The target is a BON domain-containing protein from Burkholderiales.

Target sequence: MSFRTCRFPRLRTLIAAALAGVFTISAKAEGAVLQNWFDDPFLQVSSDMPGCPQPRGPYMTEAERTSEAHSRIERGTSCWLAGACAEPNSYRYDASIAQAVGRQADKEVFNGSSIWLTVQRRFIRAEGCVTDRRQAQAIERWLGGIADVERVIVEVMQGTRDRPPYRTMEAPK

Starting nanobody, numbered sequentially rather than by an antibody scheme: QVQLQESGGGLVQAGGSLRLSCAASGNTLSLLFMGWYRQAPGKEREFVAAILESGRAIYADSVKGRFTISRDNAKNTVYLQMNSLKPEDTAVYYCASLLYPYWGQGTQVTVSS

Computed backbone of the complex, before any changes:
């Protein structure tokens, strides 16, 4: 599966203004509005690299929300069904994980980077730009020490010039 | 946004029964996975039961065999039938969506010995 082939059609939506309806293709962006529909914690812990593209994080279209709701049931309950969580909604841990990260943020670990975190079902996904690979490893270790975190996934690039290894916020048309 | 309204709480003697109701409105996706939690004084809120839109139910061990969760999709309502009640079931019972961080206001259940 290639994110290069996942580019949305530029002509899905167009202007809604022209009554001359004219042959213009309505650029109404069905699902173009991105929102954090499930209120998953999403926070930027450093912003030292101008030009680092902001990750899409937990933001999605309304159409994606419907599909995600079904996936969240399976993902949120799997920990409990396996006997590893105290309740069948592992997303309930995420607010306190995010709070602990905010309270304990180690400025030295993130110094020089631009990093956003998404917390979902006791996973922390770190996305953005780092100074080097050693910083990415240090960030992973630091996040893994936060209480109740089951897994840390780091998807970062060194510097800001490469294609990000994560989905980004799309620019409006 | 989702609105959750619990009802059916009250005072009952040990061994008795109560039926709680939760009427839900608003975002219909929140109705895919609904449930009940409870909080006794001085304790953390704990899971009781949940039900999927399909009707599949799951239960905490402490209530299996005594409590039954059900739903009426036409009324957007979830029910908790509580039988063989014990004093340790005394708590505020909260309706919740398990997809969103939403809670109802809670309804008090008191089981006297």
């Amino acid at each position: 599966m290639s994110f290069r082939t996942c580019r949305f059609p530029r002509l899905r939506t167009l202007i809604a203004a022209a009554l001359a309806g004219v042959f213009t293709i309505s650029a109404k962006a069905e699902g173009a509005v991105l929102q954090n529909w499930f209120d998953d914690p999403f926070l930027q812990v450093s912003s030292d690299m101008p030009g680092c593209p902001q990750p899409r994080g937990p933001y999605m279209t309304e159409a994606e929300r419907t599909s995600e709701a079904h996936s969240r049931i399976e993902r949120g309950t799997s920990c409990w069904l396996a006997g590893a969580c105290a309740e069948p909604n592992s997303y309930r841990y995420d607010a306190s994980i995010a709070q602990a990260v905010g309270r304990q943020a180690d400025k030295e670990v993130f110094n020089g980077s631009s990093i956003w975190l998404t917390v979902q079902r006791r996973f922390i996904r770190a996305e953005g730009c780092v100074t080097d690979r050693r910083q990415a490893q240090a960030i992973e270790r630091w996040l893994g020490g936060i209480a109740d975190v089951e897994r840390v996934i780091v998807e970062v690039m060194q510097g800001t010039r490469d294609r990000p290894p994560y989905r980004t916020m799309e620019a409006p048309k | 946004q989702v609105q959750l309204q619990e009802s059916g709480g009250g005072l009952v003697q040990a061994g008795g029964s109560l039926r709680l109701s939760c009427a839900a409105s608003g975002n219909t996706l929140s109705l895919l996975f609904m449930g009940w939690y409870r909080q006794a004084p001085g304790k953390e809120r704990e899971f009781v039961a949940a039900i999927l839109e399909s009707g599949r139910a799951i239960y905490a061990d402490s209530v299996k065999g005594r409590f039954t969760i059900s739903r009426d999709n036409a009324k957007n309502t979830v029910y908790l039938q509580m039988n063989s009640l014990k004093p340790e079931d005394t708590a505020v019972y909260y309706c919740a969506s398990l997809l969103y961080p939403y809670w109802g206001q809670g309804t008090q259940v008191t089981v006297s010995s």

Every structure and effect on binding here comes from computation, not experiment.

## Design 1: positions 29, 33 and 98

The binder gets histidine in place of Leu29, tyrosine in place of Phe33 and threonine in place of Leu98. Leu29 rests against target Arg65, Thr66 and Ala69, Phe33 against target Ile73 and Thr77, and Leu98 against target Pro88 and Asn89. Against the starting design, predicted binding is judged far worse. No reliable binding position emerges, perhaps because several hydrophobic contacts turn more polar at once.

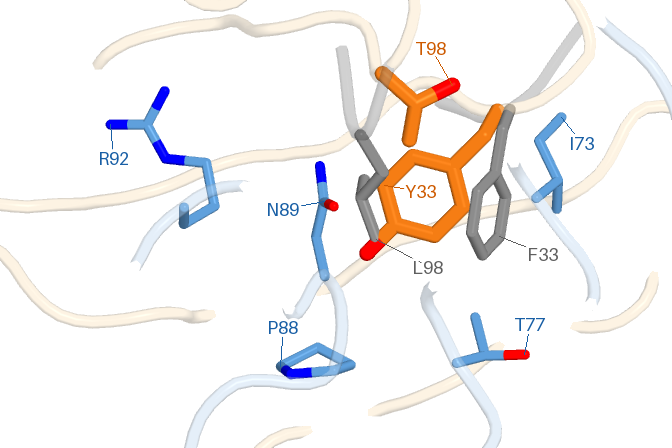
Tyr33 and Thr98 near target Ile73, Thr77, Pro88 and Asn89, with old side chains gray, new ones orange and target residues blue. Each close-up shows one of several predicted models, with close polar atoms joined by dashes; only those that persist from model to model count as bonds in the text.

## Design 2: position 33

Tyrosine in place of Phe33 comes alone, in the CDR1 loop beside target Ile73 and Thr77. The result is a loss of predicted affinity. Tyr33 still meets Ile73 and now hydrogen-bonds to Thr77, which in this setting may not repay the cost of pulling its hydroxyl out of water.

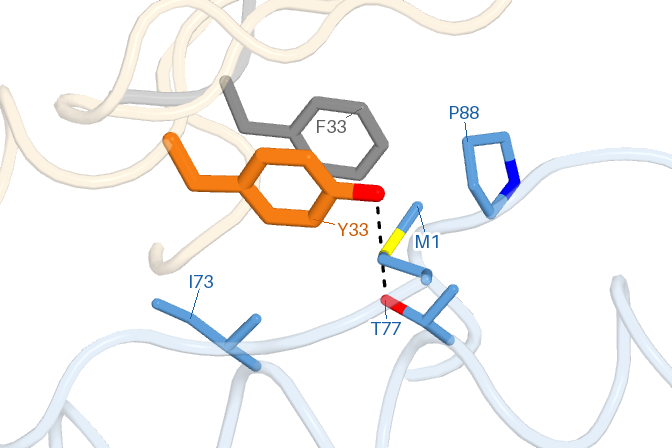
Tyrosine in place of Phe33, with target Ile73, Thr77 and Pro88.

## Design 3: position 99

Valine goes in place of Leu99, a CDR3 residue lying against target Ala69, Arg72 and Ile73. With this substitution, binding is likely to be poorer. Val99 touches target Phe38, Ala69 and Ile73 and makes a backbone hydrogen bond to Arg72, but the shorter side chain probably fills the space less well.

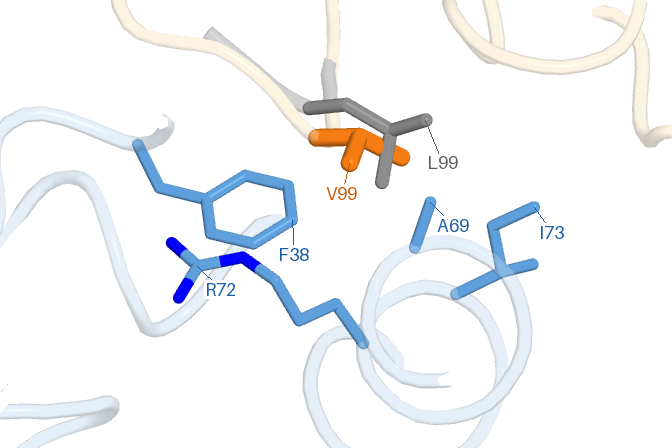
Valine in place of Leu99, with target Phe38, Ala69, Arg72 and Ile73.

## Design 4: position 99

Next is phenylalanine in place of Leu99, facing the same target Ala69, Arg72 and Ile73. It hurts predicted binding badly. The model cannot place the binder with confidence, and a rigid ring may be too bulky for this spot.

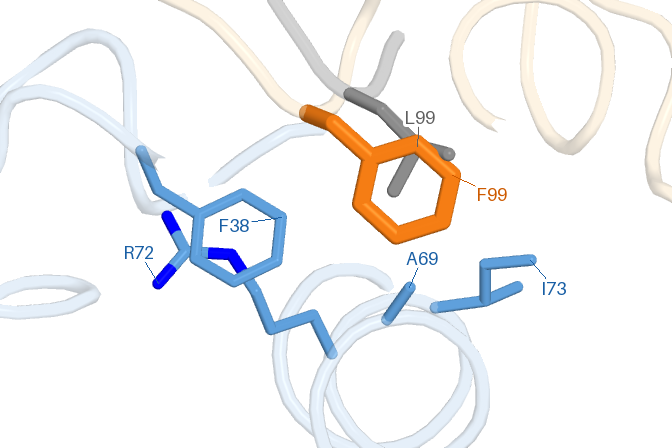
Phenylalanine in place of Leu99, with target Phe38, Ala69, Arg72 and Ile73.

## Design 5: position 97

This design has histidine in place of Ser97, which makes a backbone hydrogen bond with target Arg92. Modelled binding is far worse than that of the best design so far, still the original. No dependable complex emerges. The larger side chain may crowd the base of CDR3.

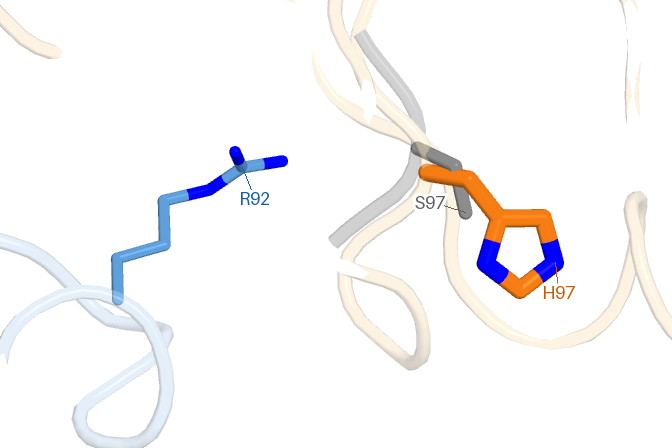
Histidine in place of Ser97, with target Arg92.

## Design 6: position 32

Arginine goes in place of Leu32, which only grazes target Ala69, His70 and Ile73. Predicted binding worsens sharply. The binder's placement becomes uncertain, possibly because a long, charged side chain suits this partly hydrophobic stretch of helix poorly.

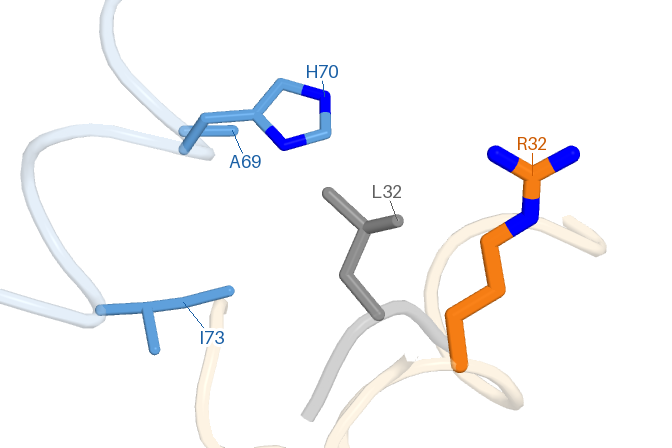
Arg32 overlaid on the earlier complex, with target Ala69, His70 and Ile73.

## Design 7: positions 29, 32 and 101

The binder takes glycine in place of Leu29, isoleucine in place of Leu32 and glycine in place of Pro101. Leu29 contacts target Arg65, Thr66 and Ala69, Leu32 skims target Ala69, His70 and Ile73, and Pro101 brushes target Phe38 and Asp39. The computation rates binding far worse and gives no trustworthy complex. The glycines may loosen both loops, though no substitution can be singled out.

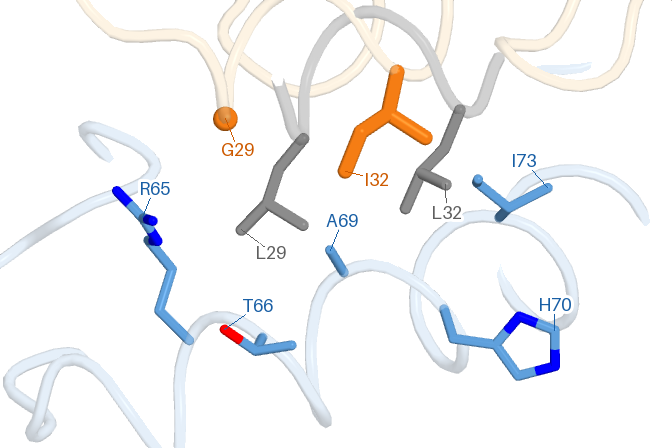
Gly29 and Ile32, with target Arg65, Thr66, Ala69, His70 and Ile73.

## Design 8: positions 29, 98 and 99

Here we have glutamate in place of Leu29, serine in place of Leu98 and tryptophan in place of Leu99. These leucines meet the target around Thr66, Pro88 and Ile73, respectively. Predicted affinity takes a large loss, and the binding position is unresolved. Lost hydrophobic contact and extra bulk at 99 could both contribute.

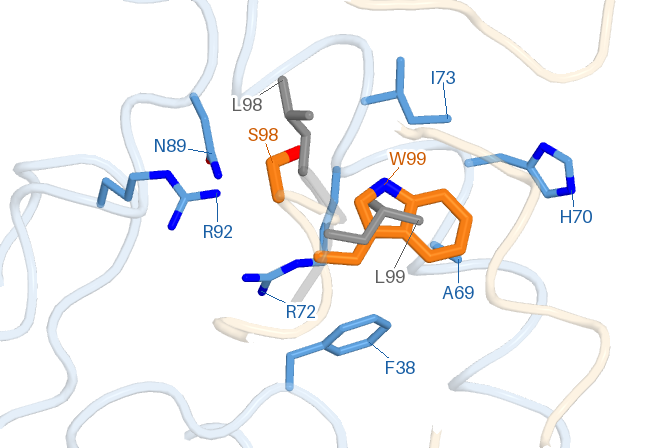
Ser98 and Trp99 overlaid on the earlier complex, with target Phe38, Ile73 and Asn89.

## Design 9: positions 29, 33 and 98

This design uses phenylalanine in place of Leu29, isoleucine in place of Phe33 and phenylalanine in place of Leu98, whose target partners include Thr66, Ile73 and Pro88, respectively. Binding is likely to be much poorer, with no convincing placement. All the replacements are hydrophobic, so shape probably matters too.

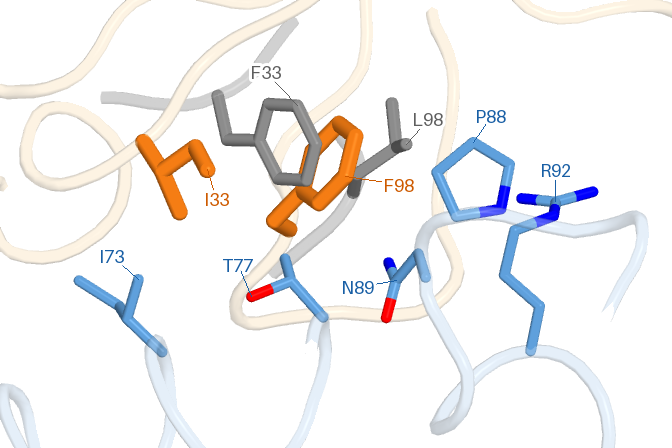
Ile33 and Phe98, with target Ile73, Thr77, Pro88 and Asn89.

## Design 10: position 100

Aspartate goes in place of Tyr100, whose ring lies against target Phe38. This hurts computed binding severely, and the complex is no longer well defined. A small, charged group is presumably a poor partner for an aromatic surface.

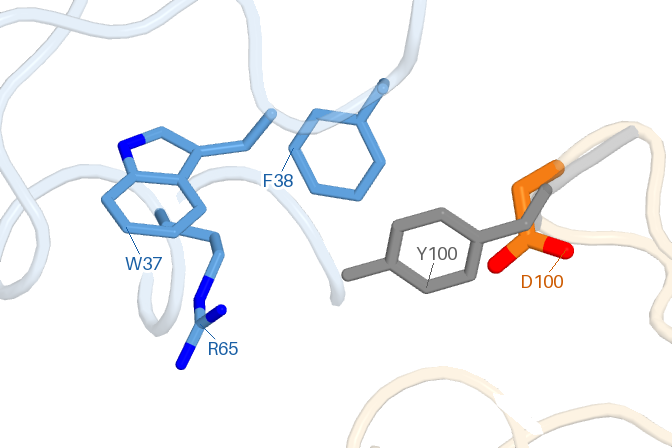
Asp100 overlaid on the earlier complex, with target Trp37, Phe38 and Arg65.

## Design 11: positions 33, 58 and 99

The binder receives tyrosine in place of Phe33, tyrosine in place of Ile58 and isoleucine in place of Leu99. Phe33 touches target Ile73 and Thr77, Ile58 in CDR2 touches target Trp80 and Pro88, and Leu99 touches target Ala69, Arg72 and Ile73. Predicted binding is better than that of the original, making this the best design so far, and all three substitutions carry forward.

Tyr33 keeps Ile73 and hydrogen-bonds to both Thr77 and the backbone of Pro88. Tyr58 lies against Thr77 and Trp80, and Ile99 against target Phe38 and Ala69. Since Tyr33 alone fared worse, the gain seems to need one or both companions, which may help position its hydroxyl.

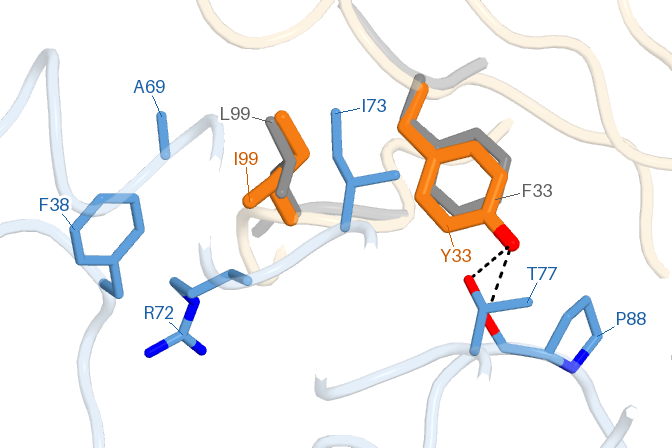
Tyr33 and Ile99, with target Phe38, Ala69, Ile73, Thr77 and Pro88.

## Design 12: position 33

Alanine goes in place of Tyr33, which touches target Ile73 and hydrogen-bonds to Thr77 and the Pro88 backbone. Modelled binding worsens greatly. Ala33 keeps only the Ile73 contact, while binder Tyr58 loses target Thr77 and binder Leu98 loses target Pro88. New backbone hydrogen bonds elsewhere do not compensate, suggesting that the ring also organizes its neighbours.

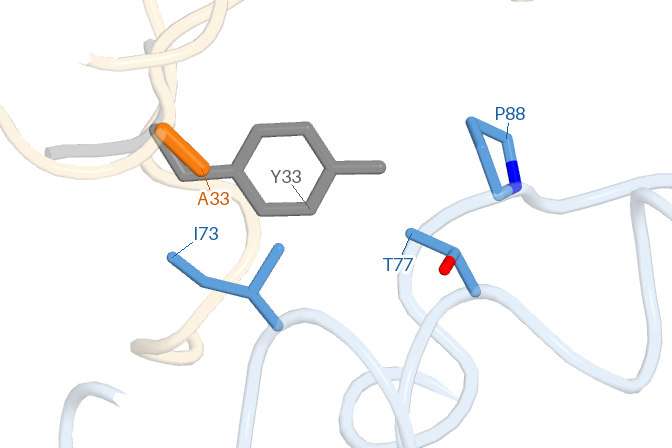
Alanine in place of Tyr33, with target Ile73, Thr77 and Pro88.

## Design 13: positions 29, 59 and 100

The substitutions are glutamate in place of Leu29, phenylalanine in place of Tyr59 and arginine in place of Tyr100. Leu29 now meets target Arg65 and Thr66, Tyr59 grazes target Trp80, and Tyr100 touches target Trp37 and Phe38. Against design 11, predicted binding is judged far worse.

Glu29 forms a salt bridge with Arg65, and Phe59 stays marginal. Arg100 keeps its aromatic neighbours, hydrogen-bonds to the Trp37 backbone and pairs with target Asp39. Binder Tyr33, however, loses its bond to target Pro88. The new charge pairs may not repay the cost of shedding water.

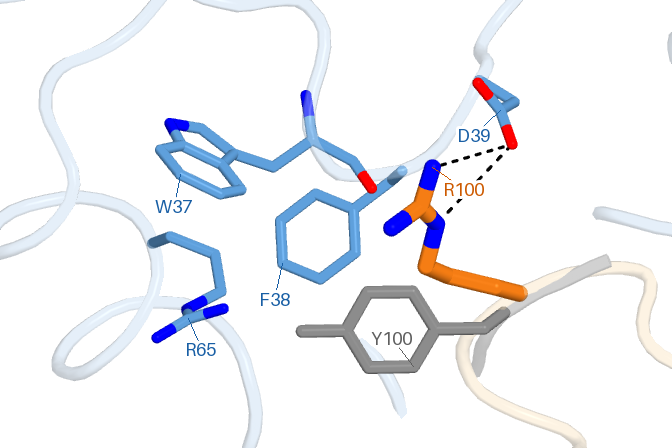
Arginine in place of Tyr100, with target Trp37, Phe38, Asp39 and Arg65.

## Design 14: position 100

Phenylalanine goes in place of Tyr100, beside target Trp37 and Phe38. Predicted affinity shows a gain, so this becomes the best design so far and Phe100 stays. The ring now lies against target Phe38 and Arg65. Tyr100's hydroxyl had no hydrogen bond to the target, so removing it may let the ring settle more comfortably.

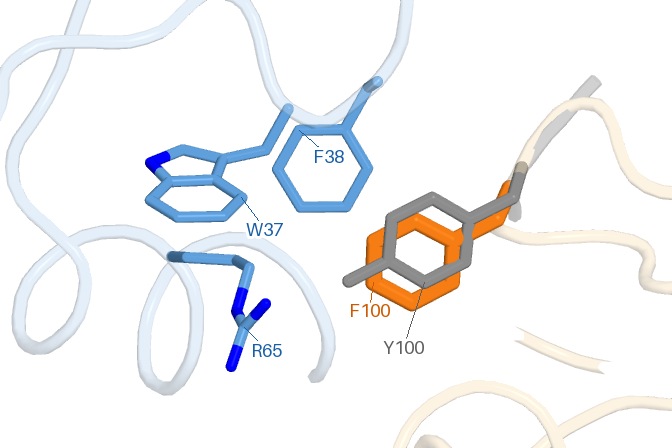
Phenylalanine in place of Tyr100, with target Trp37, Phe38 and Arg65.

## Design 15: positions 52, 100 and 101

This design has arginine in place of Leu52, tryptophan in place of Phe100 and arginine in place of Pro101. Leu52 contacts target Ile73, the other two contact target Phe38, and Phe100 also reaches target Arg65. Binding is likely to be poorer than with design 14.

Arg52 adds a salt bridge to target Glu74, and Trp100 adds contact with target Trp37. Arg101 hydrogen-bonds to the target backbone and pairs with target Asp40 and Asp94, but sits near the target's positively charged Arg72. That repulsion, or losing proline's rigidity, may outweigh the additions.

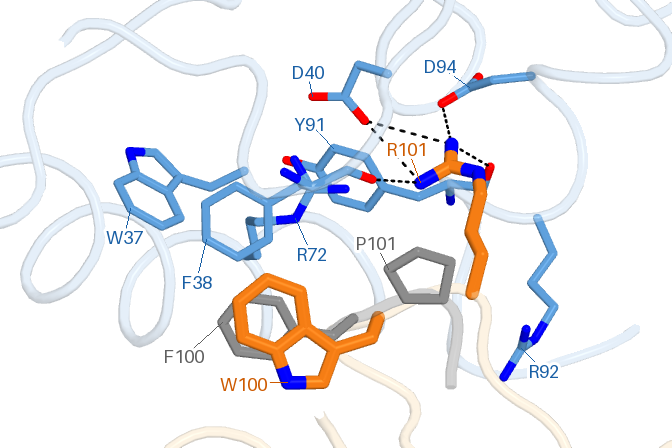
Trp100 and Arg101, with target Trp37, Phe38, Asp40, Arg72 and Asp94.

## Design 16: positions 32, 33 and 58

The binder gets phenylalanine in place of Leu32, valine in place of Tyr33 and leucine in place of Tyr58. Leu32 now rests on target His70 and Ile73, Tyr33 bridges target Ile73, Thr77 and Pro88, and Tyr58 covers target Thr77 and Trp80. The combination hurts predicted binding badly, leaving no credible complex. Losing Tyr33 is a plausible contributor, given design 12, but its effect is not isolated here.

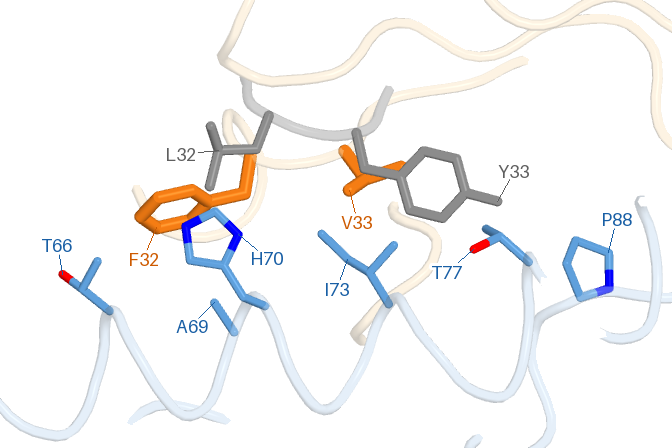
Phe32 and Val33, with target His70, Ile73, Thr77 and Pro88.

## The best design

Design 14 is best overall, carrying Tyr33, Tyr58, Ile99 and Phe100. Its interface is modelled with confidence, and its predicted binding is far better than the original's.

Final sequence: QVQLQESGGGLVQAGGSLRLSCAASGNTLSLLYMGWYRQAPGKEREFVAAILESGRAYYADSVKGRFTISRDNAKNTVYLQMNSLKPEDTAVYYCASLIFPYWGQGTQVTVSS

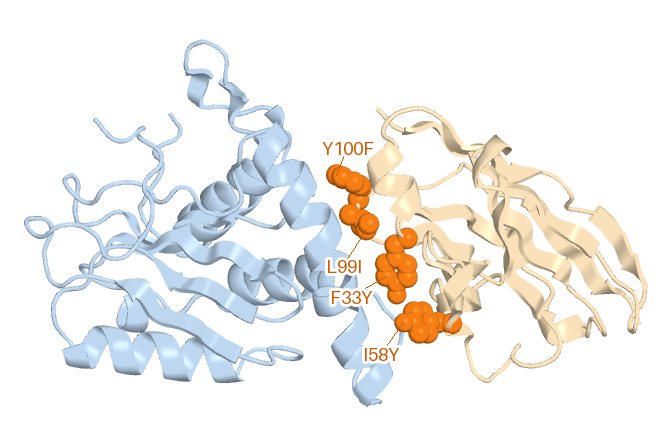
The final complex, with the target pale blue, the binder pale orange and substituted side chains as orange spheres.

## What this target wants

The predictions favor a closely fitted, largely hydrophobic surface along the target helix from Arg65 to Trp80 and its neighbouring loops. On the binder, they favor tyrosine at 33, hydrogen-bonding to target Thr77 and Pro88, but only in company: here, with Tyr58 against target Trp80 and Ile99 against target Ala69 and Ile73. Position 99 appears to need a medium-sized aliphatic side chain, and position 100 a plain aromatic ring against target Phe38.

The best design also keeps leucines at 29, 32, 52 and 98, Ser97, Pro101, and the framework aromatics Tyr37, Phe47 and Trp103, which meet the target around Glu87, Pro88 and Arg92.

The predictions argue against alanine at 33, histidine at 97, valine or a ring at 99, and charge at 32 or 100. Every design that introduced a charged residue lost predicted affinity, even when new salt bridges formed.